Our target is NusB, a bacterial transcription antitermination protein, here from Carnobacteriaceae. The site is built from helices and loops, with hydrophobic residues lying among polar and charged ones.

Target sequence: MSLSPLLNRHQIREKALQAIFQIRSNPELERDEAIKMALLSDLEDTDEQAALPNEPYLRNLVDGVLDNESAINEAFKPYLKKFKLERLAKADVIILQMATYEMVFANNEEVPQAVALNEAIELAKKYCEDSSRKFINGVLSNLMKEAKNLND

The starting design is a 63-residue minibinder: NKVEKYFNEIKSIFEKSKDPKIKKWYKKVKKMYDNKGGKEAKIASIILEKDLEYLERLFKKEQ

Predicted structure:
Amino acid sequence: MSLSPLLNRHQIREKALQAIFQIRSNPELERDEAIKMALLSDLEDTDEQAALPNEPYLRNLVDGVLDNESAINEAFKPYLKKFKLERLAKADVIILQMATYEMVFANNEEVPQAVALNEAIELAKKYCEDSSRKFINGVLSNLMKEAKNLND
Amino acid sequence: NKVEKYFNEIKSIFEKSKDPKIKKWYKKVKKMYDNKGGKEAKIASIILEKDLEYLERLFKKEQ
């Protein structure tokens, strides 16, 4: 009983990454289904009528990325240097988008930009090729520096 | 490997089931299985493994 609601902030980001990856890989899969299936896959109890965690932050993150994709891409794209967005791995792109959303676009949660960066690196360790971690760190560090200057 | 073993074990169950919920999960799982190569291998394999483990528990419960 001590496991409901069960997700910490990092686990919520993992579920968002998984859900967005599924949505982009499978056009027939709706957002609500992708989120539900991502949450169900971790449950020890398979009774889907049992209350799934009501994770407003998970919904916010998935919707925020998908509904603002173009603006999010424009925010971090200058820091890709010579690399083209369309040539990046999908998981790398999603992690960049999620972190950028939290740093720049999310107004209803107080997420320190350094936390968003560190969480992106942890996601990259688990879900991406070895080289992605350094690349993502470079992009997001530069974005964070520029965002700080704008707020000063 | 572990993913191929689990997929093959579940595949026959998926093909015998008439439950729309099971059919939807199979479609999701097969998509990840078919596309787990290349740059997306780590995330696709993680998702696939989690989904197969859930479905195995689901099928045991329904027996």

Its second and third helices, and the loop between them, face a surface that includes the target's Phe21, Met37 and Tyr127. Every structure and binding effect we discuss is a model's prediction, not an experimental finding. Mutations are always in the binder, and each mutant is compared with the best so far, the working design.

## Mutant 1: positions 9 and 28

We begin with Glu9 to Gln and Lys28 to Tyr. Glu9 has no lasting target contact, while Lys28 rests against the target's Gln22 and Met37. With these mutations, the binder's predicted hold tightens. Gln9 stays off the interface, and Tyr28 lies against the target's Asn26, Leu29 and Met37. The ring may suit that partly hydrophobic patch, though either mutation could be responsible. This becomes the working design.

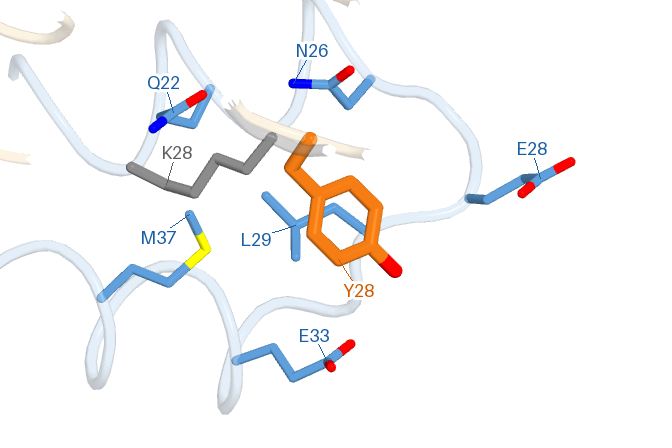
Lys28 to Tyr near the target's Asn26, Leu29 and Met37, with the old side chain gray, the new one orange and target residues blue. These views use one predicted model apiece and draw its polar contacts as dashes; the text follows the consensus of the predictions, so the two can differ.

## Mutant 2: positions 14 and 28

Next come Phe14 to Tyr, away from the interface, and Tyr28 to Lys, which removes the ring we just saw. Predicted binding is stronger than that of the working design. Lys28 touches the target's Leu29 and Met37 and forms a salt bridge with its Glu33, while the binder's Met32 and Asn35 settle against target Ser25. Tyr14 makes no steady target contact, so any contribution is presumably indirect. We carry Gln9, Tyr14 and Lys28 forward.

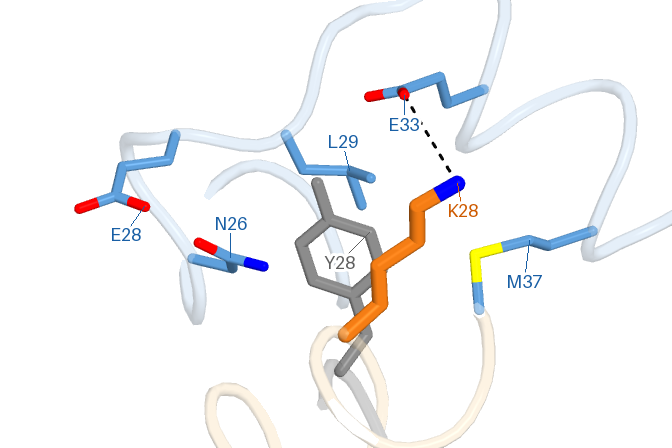
Tyr28 to Lys beside the target's Leu29, Glu33 and Met37.

## Mutant 3: positions 57 and 58

Here we have Arg57 to Lys and Leu58 to Phe. Arg57 hydrogen-bonds to the target backbone at Ser41 and Leu43 and leans on its Glu44; Leu58 contacts target Thr46. Introducing this pair sharply decreases predicted affinity. Lys57 trades the backbone bonds for a salt bridge with target Glu44, and Phe58 only grazes target Thr46. The helix end may be less well anchored.

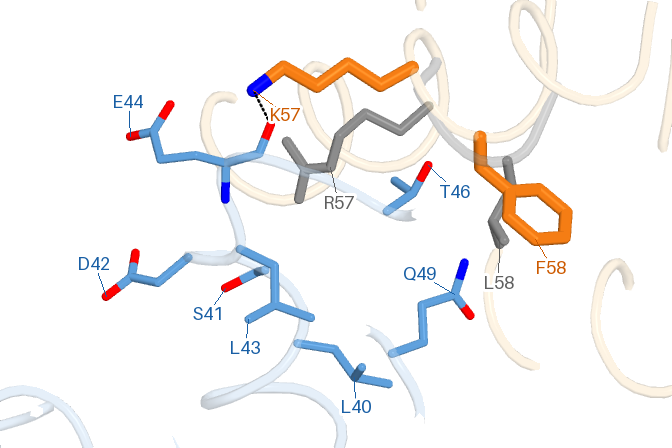
Arg57 to Lys and Leu58 to Phe near the target's Ser41, Leu43, Glu44 and Thr46.

## Mutant 4: positions 39 and 43

Now take Lys39 to His and Ile43 to Phe. Lys39 touches the target's Ala89, and Ile43 nestles among its Leu17, Phe21, Ala91 and Tyr127. In their presence, modelled binding appears greatly diminished. Both new residues keep the same partners, but the binder's Ile46, Ile47 and Lys50 lose contacts. Perhaps the ring is too bulky for the pocket and disturbs the helix.

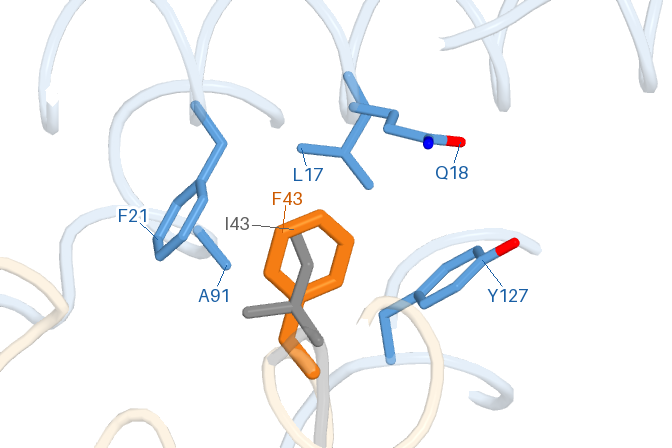
Ile43 to Phe among the target's Leu17, Phe21, Ala91 and Tyr127.

## Mutant 5: positions 28 and 29

This mutant has Lys28 to Asn, at the contact with the target's Leu29, Glu33 and Met37, and Val29 to Ile, where there is no steady contact. It is predicted to bind about as well. Asn28 loses the salt bridge and Ile29 brushes target Met37. The binder's Lys24 now pairs with target Glu33, which may compensate. We keep the working design.

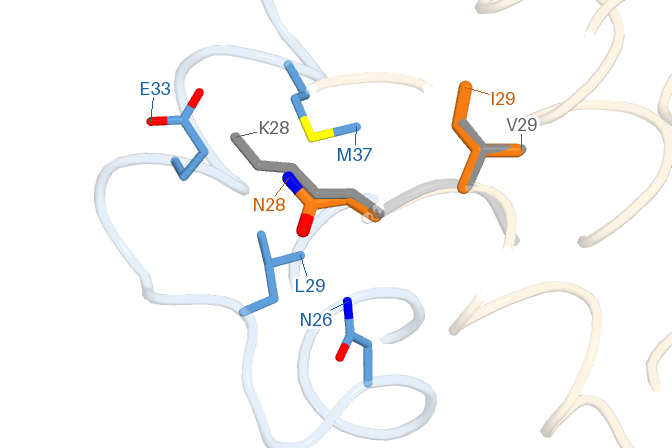
Lys28 to Asn and Val29 to Ile near the target's Leu29, Glu33 and Met37.

## Mutant 6: positions 35 and 51

Consider Asn35 to Tyr and Asp51 to Ala. Asn35 hydrogen-bonds to the backbone of target Ser25, and Asp51 skims the target's Met37 and Ser41. Computed affinity comes out behind. Tyr35 lies against the target's Ser25 and Lys90 without that bond, Ala51 loses touch, and the binder's Tyr54 and Arg57 release target Ser41. The added packing probably cannot replace these interactions.

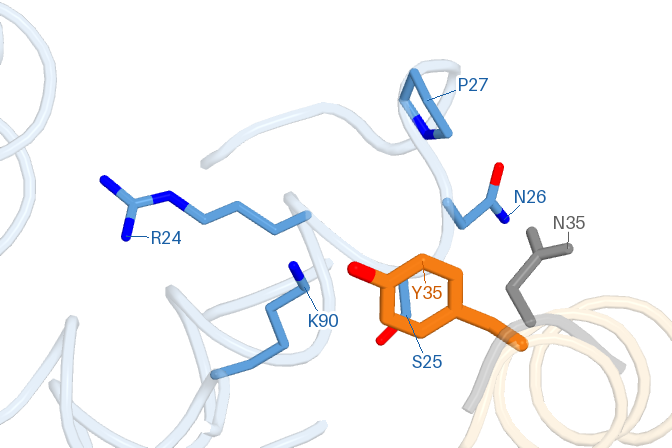
Asn35 to Tyr beside the target's Ser25 and Lys90.

## Mutant 7: positions 47 and 61

We turn to Ile47 to Lys and Lys61 to Arg. Ile47 sits against the target's Gln18, Phe21 and Gln22, while Lys61 hydrogen-bonds to its Thr46. The predicted hold loosens dramatically, and no reliable binding arrangement emerges. Burying a charge beside target Phe21 seems a likelier cause than the conservative change at 61.

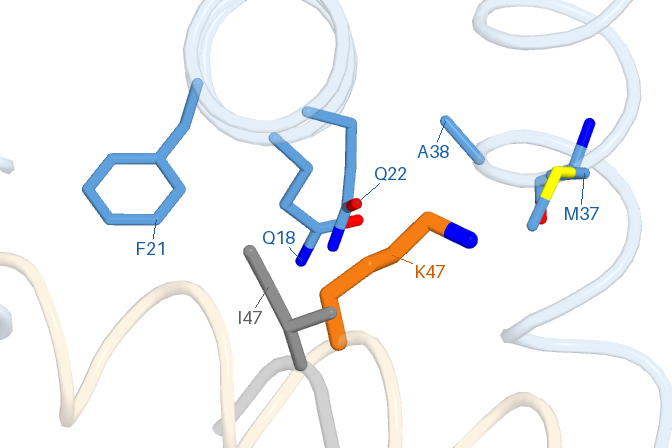
Ile47 to Lys near the target's Gln18, Phe21 and Gln22.

## Mutant 8: positions 35 and 57

Asn35 to Arg comes with Arg57 to Trp. Both original residues bond to the target backbone, the first at Ser25 and the second at Ser41 and Leu43. Predicted binding is much weaker. The binder shifts, Arg35 has no lasting partner, and Trp57 meets target Leu40, which the binder's Trp25 leaves. Those backbone bonds may have helped keep the binder in register.

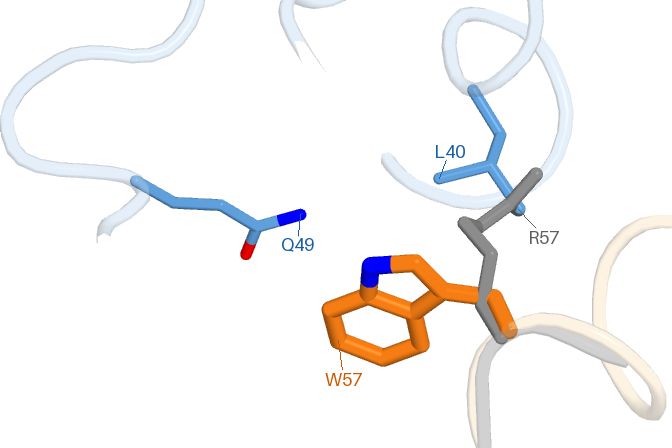
Arg57 to Trp near the target's Leu40 and Gln49, with the old binder overlaid on the new pose.

## Mutant 9: positions 2 and 44

Lys2 to Glu and Ala44 to Leu alter residues with no steady target contact. Introducing them leaves predicted affinity essentially unchanged. Glu2 remains uninvolved, while Leu44 reaches target Phe21. That hydrophobic gain may be offset as the binder's Glu40 trades its backbone bond to target Lys90 for a salt bridge. Neither mutation is kept.

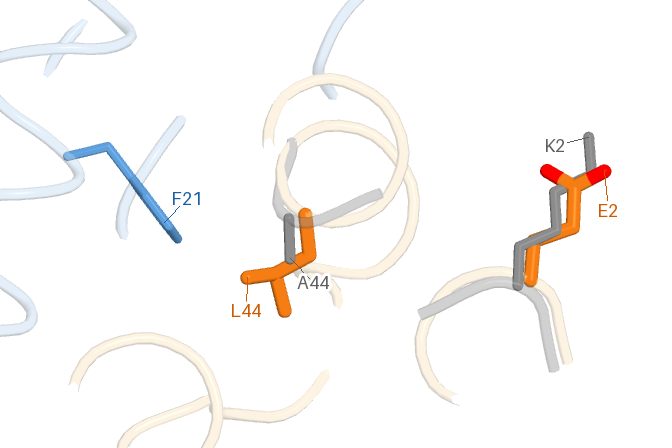
Ala44 to Leu and Lys2 to Glu, shown with the target's Phe21.

## Mutant 10: positions 46 and 50

Next are Ile46 to Asn and Lys50 to Phe. Ile46 covers the target's Lys126 and Tyr127; Lys50 forms a salt bridge with its Asp42, despite the like charge of its nearby Lys15. Modelled binding appears severely diminished. The binder moves, Asn46 scarcely reaches the target, and Phe50 lodges among target residues including Gln22, Leu29 and Met37. This new packing apparently cannot repay the lost hydrophobic contact and charge pair.

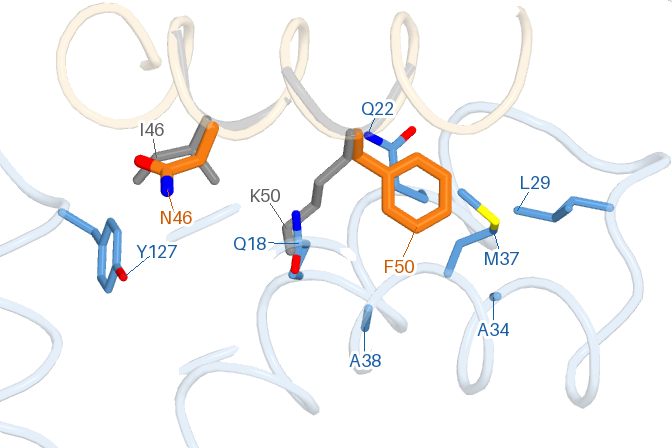
Lys50 to Phe and Ile46 to Asn near the target's Gln18, Gln22, Met37 and Tyr127, with the old binder overlaid on the new pose.

## Mutant 11: positions 47 and 58

Now we have Ile47 to Glu, at the contact with the target's Gln18, Phe21 and Gln22, and Leu58 to Ser, next to its Thr46. This mutant is predicted to bind far worse, with no dependable pose. Position 47 seems to accept negative charge no better than positive, although losing Leu58 may contribute.

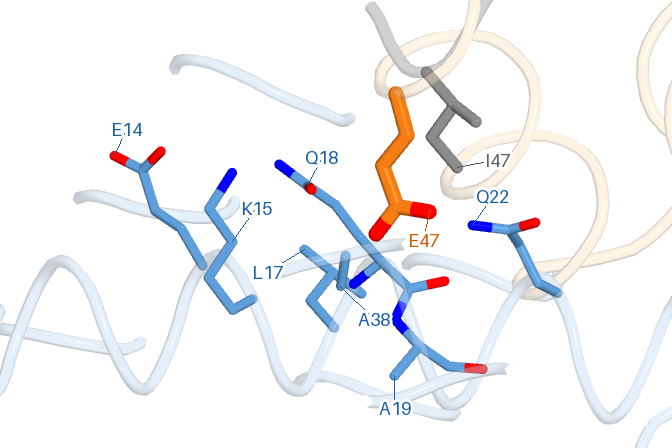
Ile47 to Glu near the target's Leu17, Gln18 and Gln22, with the mutant overlaid on the earlier design's pose.

## Mutant 12: positions 32 and 43

Here the mutations are Met32 to His and Ile43 to Met. Met32 touches the target's Phe21 and Ser25, and Ile43 fills the pocket between its Phe21 and Tyr127. Predicted affinity comes out behind. His32 hydrogen-bonds to target Gln22, and Met43 keeps the pocket while reaching target Gln18, but the binder's Asn35 lets go of target Ser25. That loss, or methionine's greater flexibility, could explain the decline.

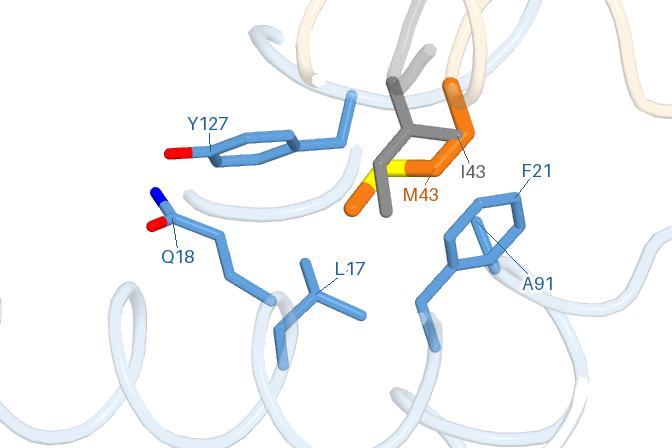
Ile43 to Met among the target's Leu17, Gln18, Phe21, Ala91 and Tyr127.

## Mutant 13: positions 57 and 58

Arg57 to Tyr and Leu58 to Val change the residues that meet the target from Ser41 to Thr46. With them, the computed hold loosens greatly. The binder shifts, Tyr57 hydrogen-bonds to target Lys36, and Val58 loses contact. As with Trp57, a ring seems a poor substitute for arginine's backbone bonds.

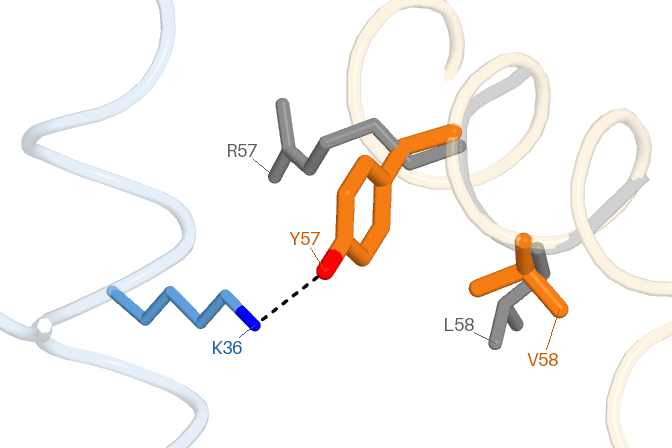
Arg57 to Tyr and Leu58 to Val, shown with the target's Lys36 and the old binder overlaid on the new pose.

## Mutant 14: positions 28 and 42

Take Lys28 to Phe and Lys42 to Arg. Lys28 pairs with target Glu33, and Lys42 hydrogen-bonds to the target backbone at Lys125 and Cys128. Predicted binding is on par with the working design, which we retain. Phe28 lies against the target's Leu29, Glu33 and Met37. Arg42 preserves the backbone bonds and adds a salt bridge to target Asp130, perhaps too exposed to matter much.

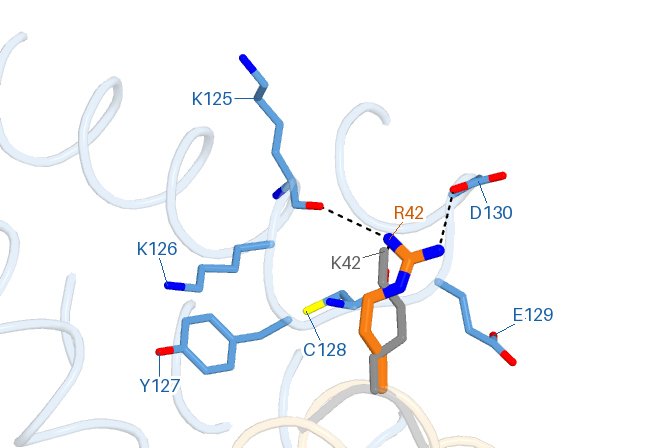
Lys42 to Arg beside the target's Lys125, Cys128 and Asp130.

## Mutant 15: positions 47 and 57

Ile47 to Asp changes the residue against target Phe21, and Arg57 to Lys changes the one bonded to the target's Ser41 and Leu43. Introducing them decreases predicted affinity drastically, leaving no trustworthy pose. Lys, Glu and Asp at 47 now share this outcome with different accompanying mutations, which points to the cost of burying charge.

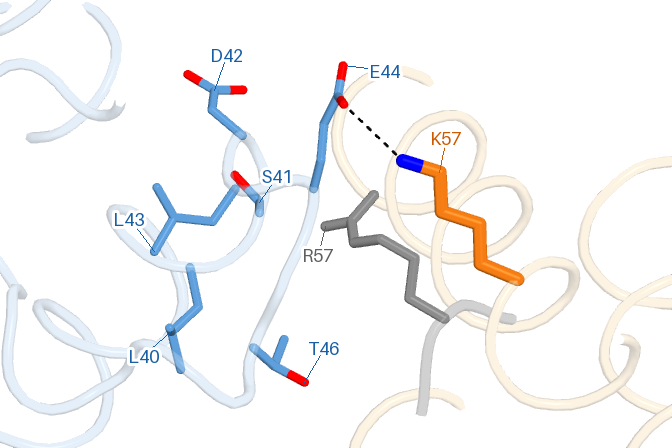
Arg57 to Lys near the target's Ser41, Leu43 and Glu44.

## Mutant 16: positions 51 and 57

Asp51 to Lys reverses a charge lightly touching the target's Met37 and Ser41, and Arg57 to Lys again alters the partner of its Ser41 and Leu43. Modelled binding appears diminished. Lys51 bonds to the backbone of target Met37, while Lys57 rests on target Thr46 without backbone bonds. Their loss may matter, as may the new charge beside the binder's Lys50.

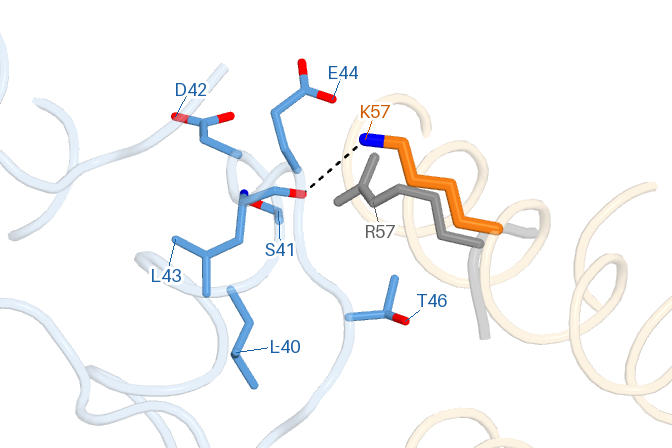
Arg57 to Lys near the target's Ser41, Leu43 and Thr46.

## Mutant 17: positions 28 and 57

Now Lys28 to Tyr, at the salt bridge with target Glu33, joins Arg57 to Lys, at the bonds to the target's Ser41 and Leu43. The mutant is predicted to bind about as well, and is not adopted. Tyr28 covers the target's Leu29, Glu33 and Met37, and Lys57 keeps the backbone bond to its Leu43. Lysine can therefore serve here, suggesting that its accompanying mutations contributed to the earlier losses.

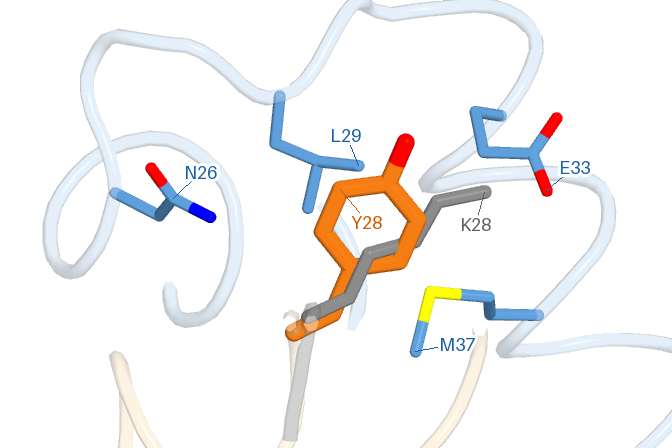
Lys28 to Tyr beside the target's Leu29, Glu33 and Met37.

## Mutant 18: positions 28 and 40

Lys28 to Tyr, again at the pairing with target Glu33, comes with Glu40 to Ala. Glu40 touches the target's Phe21 and Lys90, bonding to the latter's backbone. Computed affinity comes out even, so the working design stays. Tyr28 sits as before, and Ala40 retains only target Phe21. The contact with target Lys90 looks dispensable, unless the tyrosine compensates.

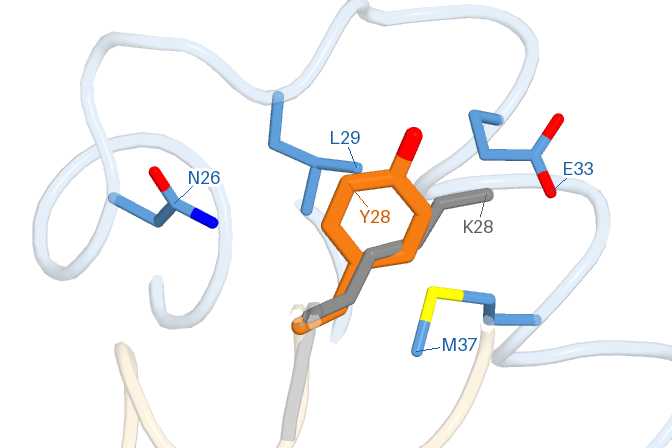
Lys28 to Tyr near the target's Asn26, Leu29, Glu33 and Met37.

## Mutant 19: positions 42 and 57

Lys42 to Gln and Arg57 to Tyr replace residues that bond to the target backbone, the first at Lys125 and Cys128, the second at Ser41 and Leu43. The predicted hold loosens. Gln42 touches the target's Tyr127 and Cys128 without those bonds, Tyr57 hardly reaches the target, and the binder's Tyr54 and Leu58 leave target Thr46. Both ends of the helix probably lose anchorage.

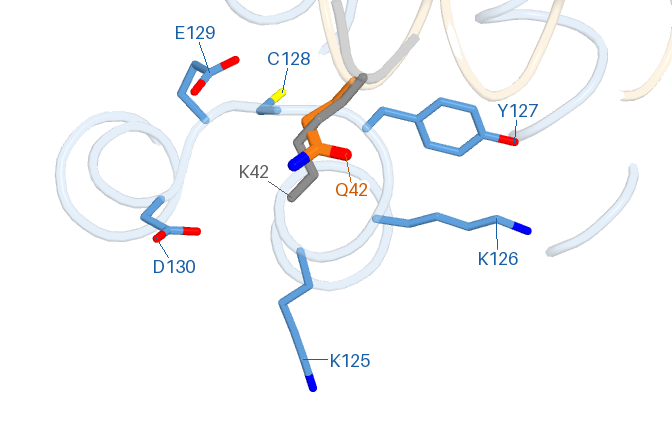
Lys42 to Gln beside the target's Lys125, Tyr127 and Cys128.

## What the target wants

The best design overall is mutant 2: NKVEKYFNQIKSIYEKSKDPKIKKWYKKVKKMYDNKGGKEAKIASIILEKDLEYLERLFKKEQ

It is predicted to bind far better than the start, with a confidently modelled interface. Yet it differs only by Glu9 to Gln and Phe14 to Tyr, both in the first helix and off the interface. They may influence how the helices sit, but the contacts do not explain the gain.

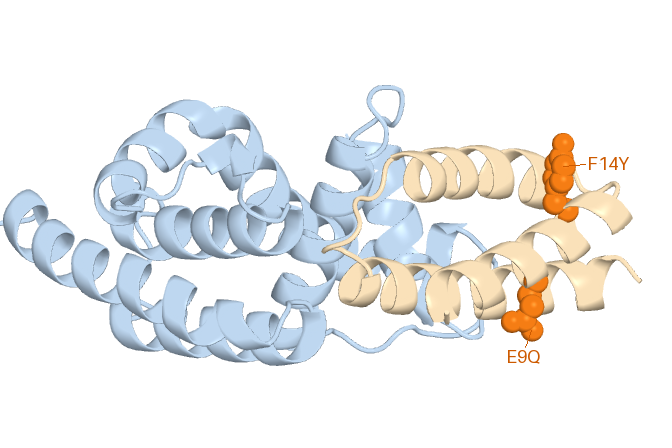
The final complex, with the target pale blue, the binder pale orange and side chains that differ from the start as orange spheres.

Because mutations came in pairs, our position-by-position lessons are inferences. The predictions favor a hydrophobic center: binder Ile43, Ile46 and Ile47 against the surface around the target's Phe21 and Tyr127, flanked by binder Met32, with binder Trp25, never varied, on the target's Met37 and Leu40.

Around it, they favor side chains that hydrogen-bond to the target backbone: Asn at binder position 35, Lys or Arg at 42, and Arg, or sometimes Lys, at 57. They also favor keeping binder Lys50 opposite target Asp42 and binder Leu58 against target Thr46. Binder position 28 is permissive, accepting Lys, Asn, Phe or Tyr.

Above all, the predictions argue against charge at binder position 47. They also discourage rings at 43, 50 or 57, a polar residue at 46, and giving up a backbone hydrogen bond merely to gain more packing.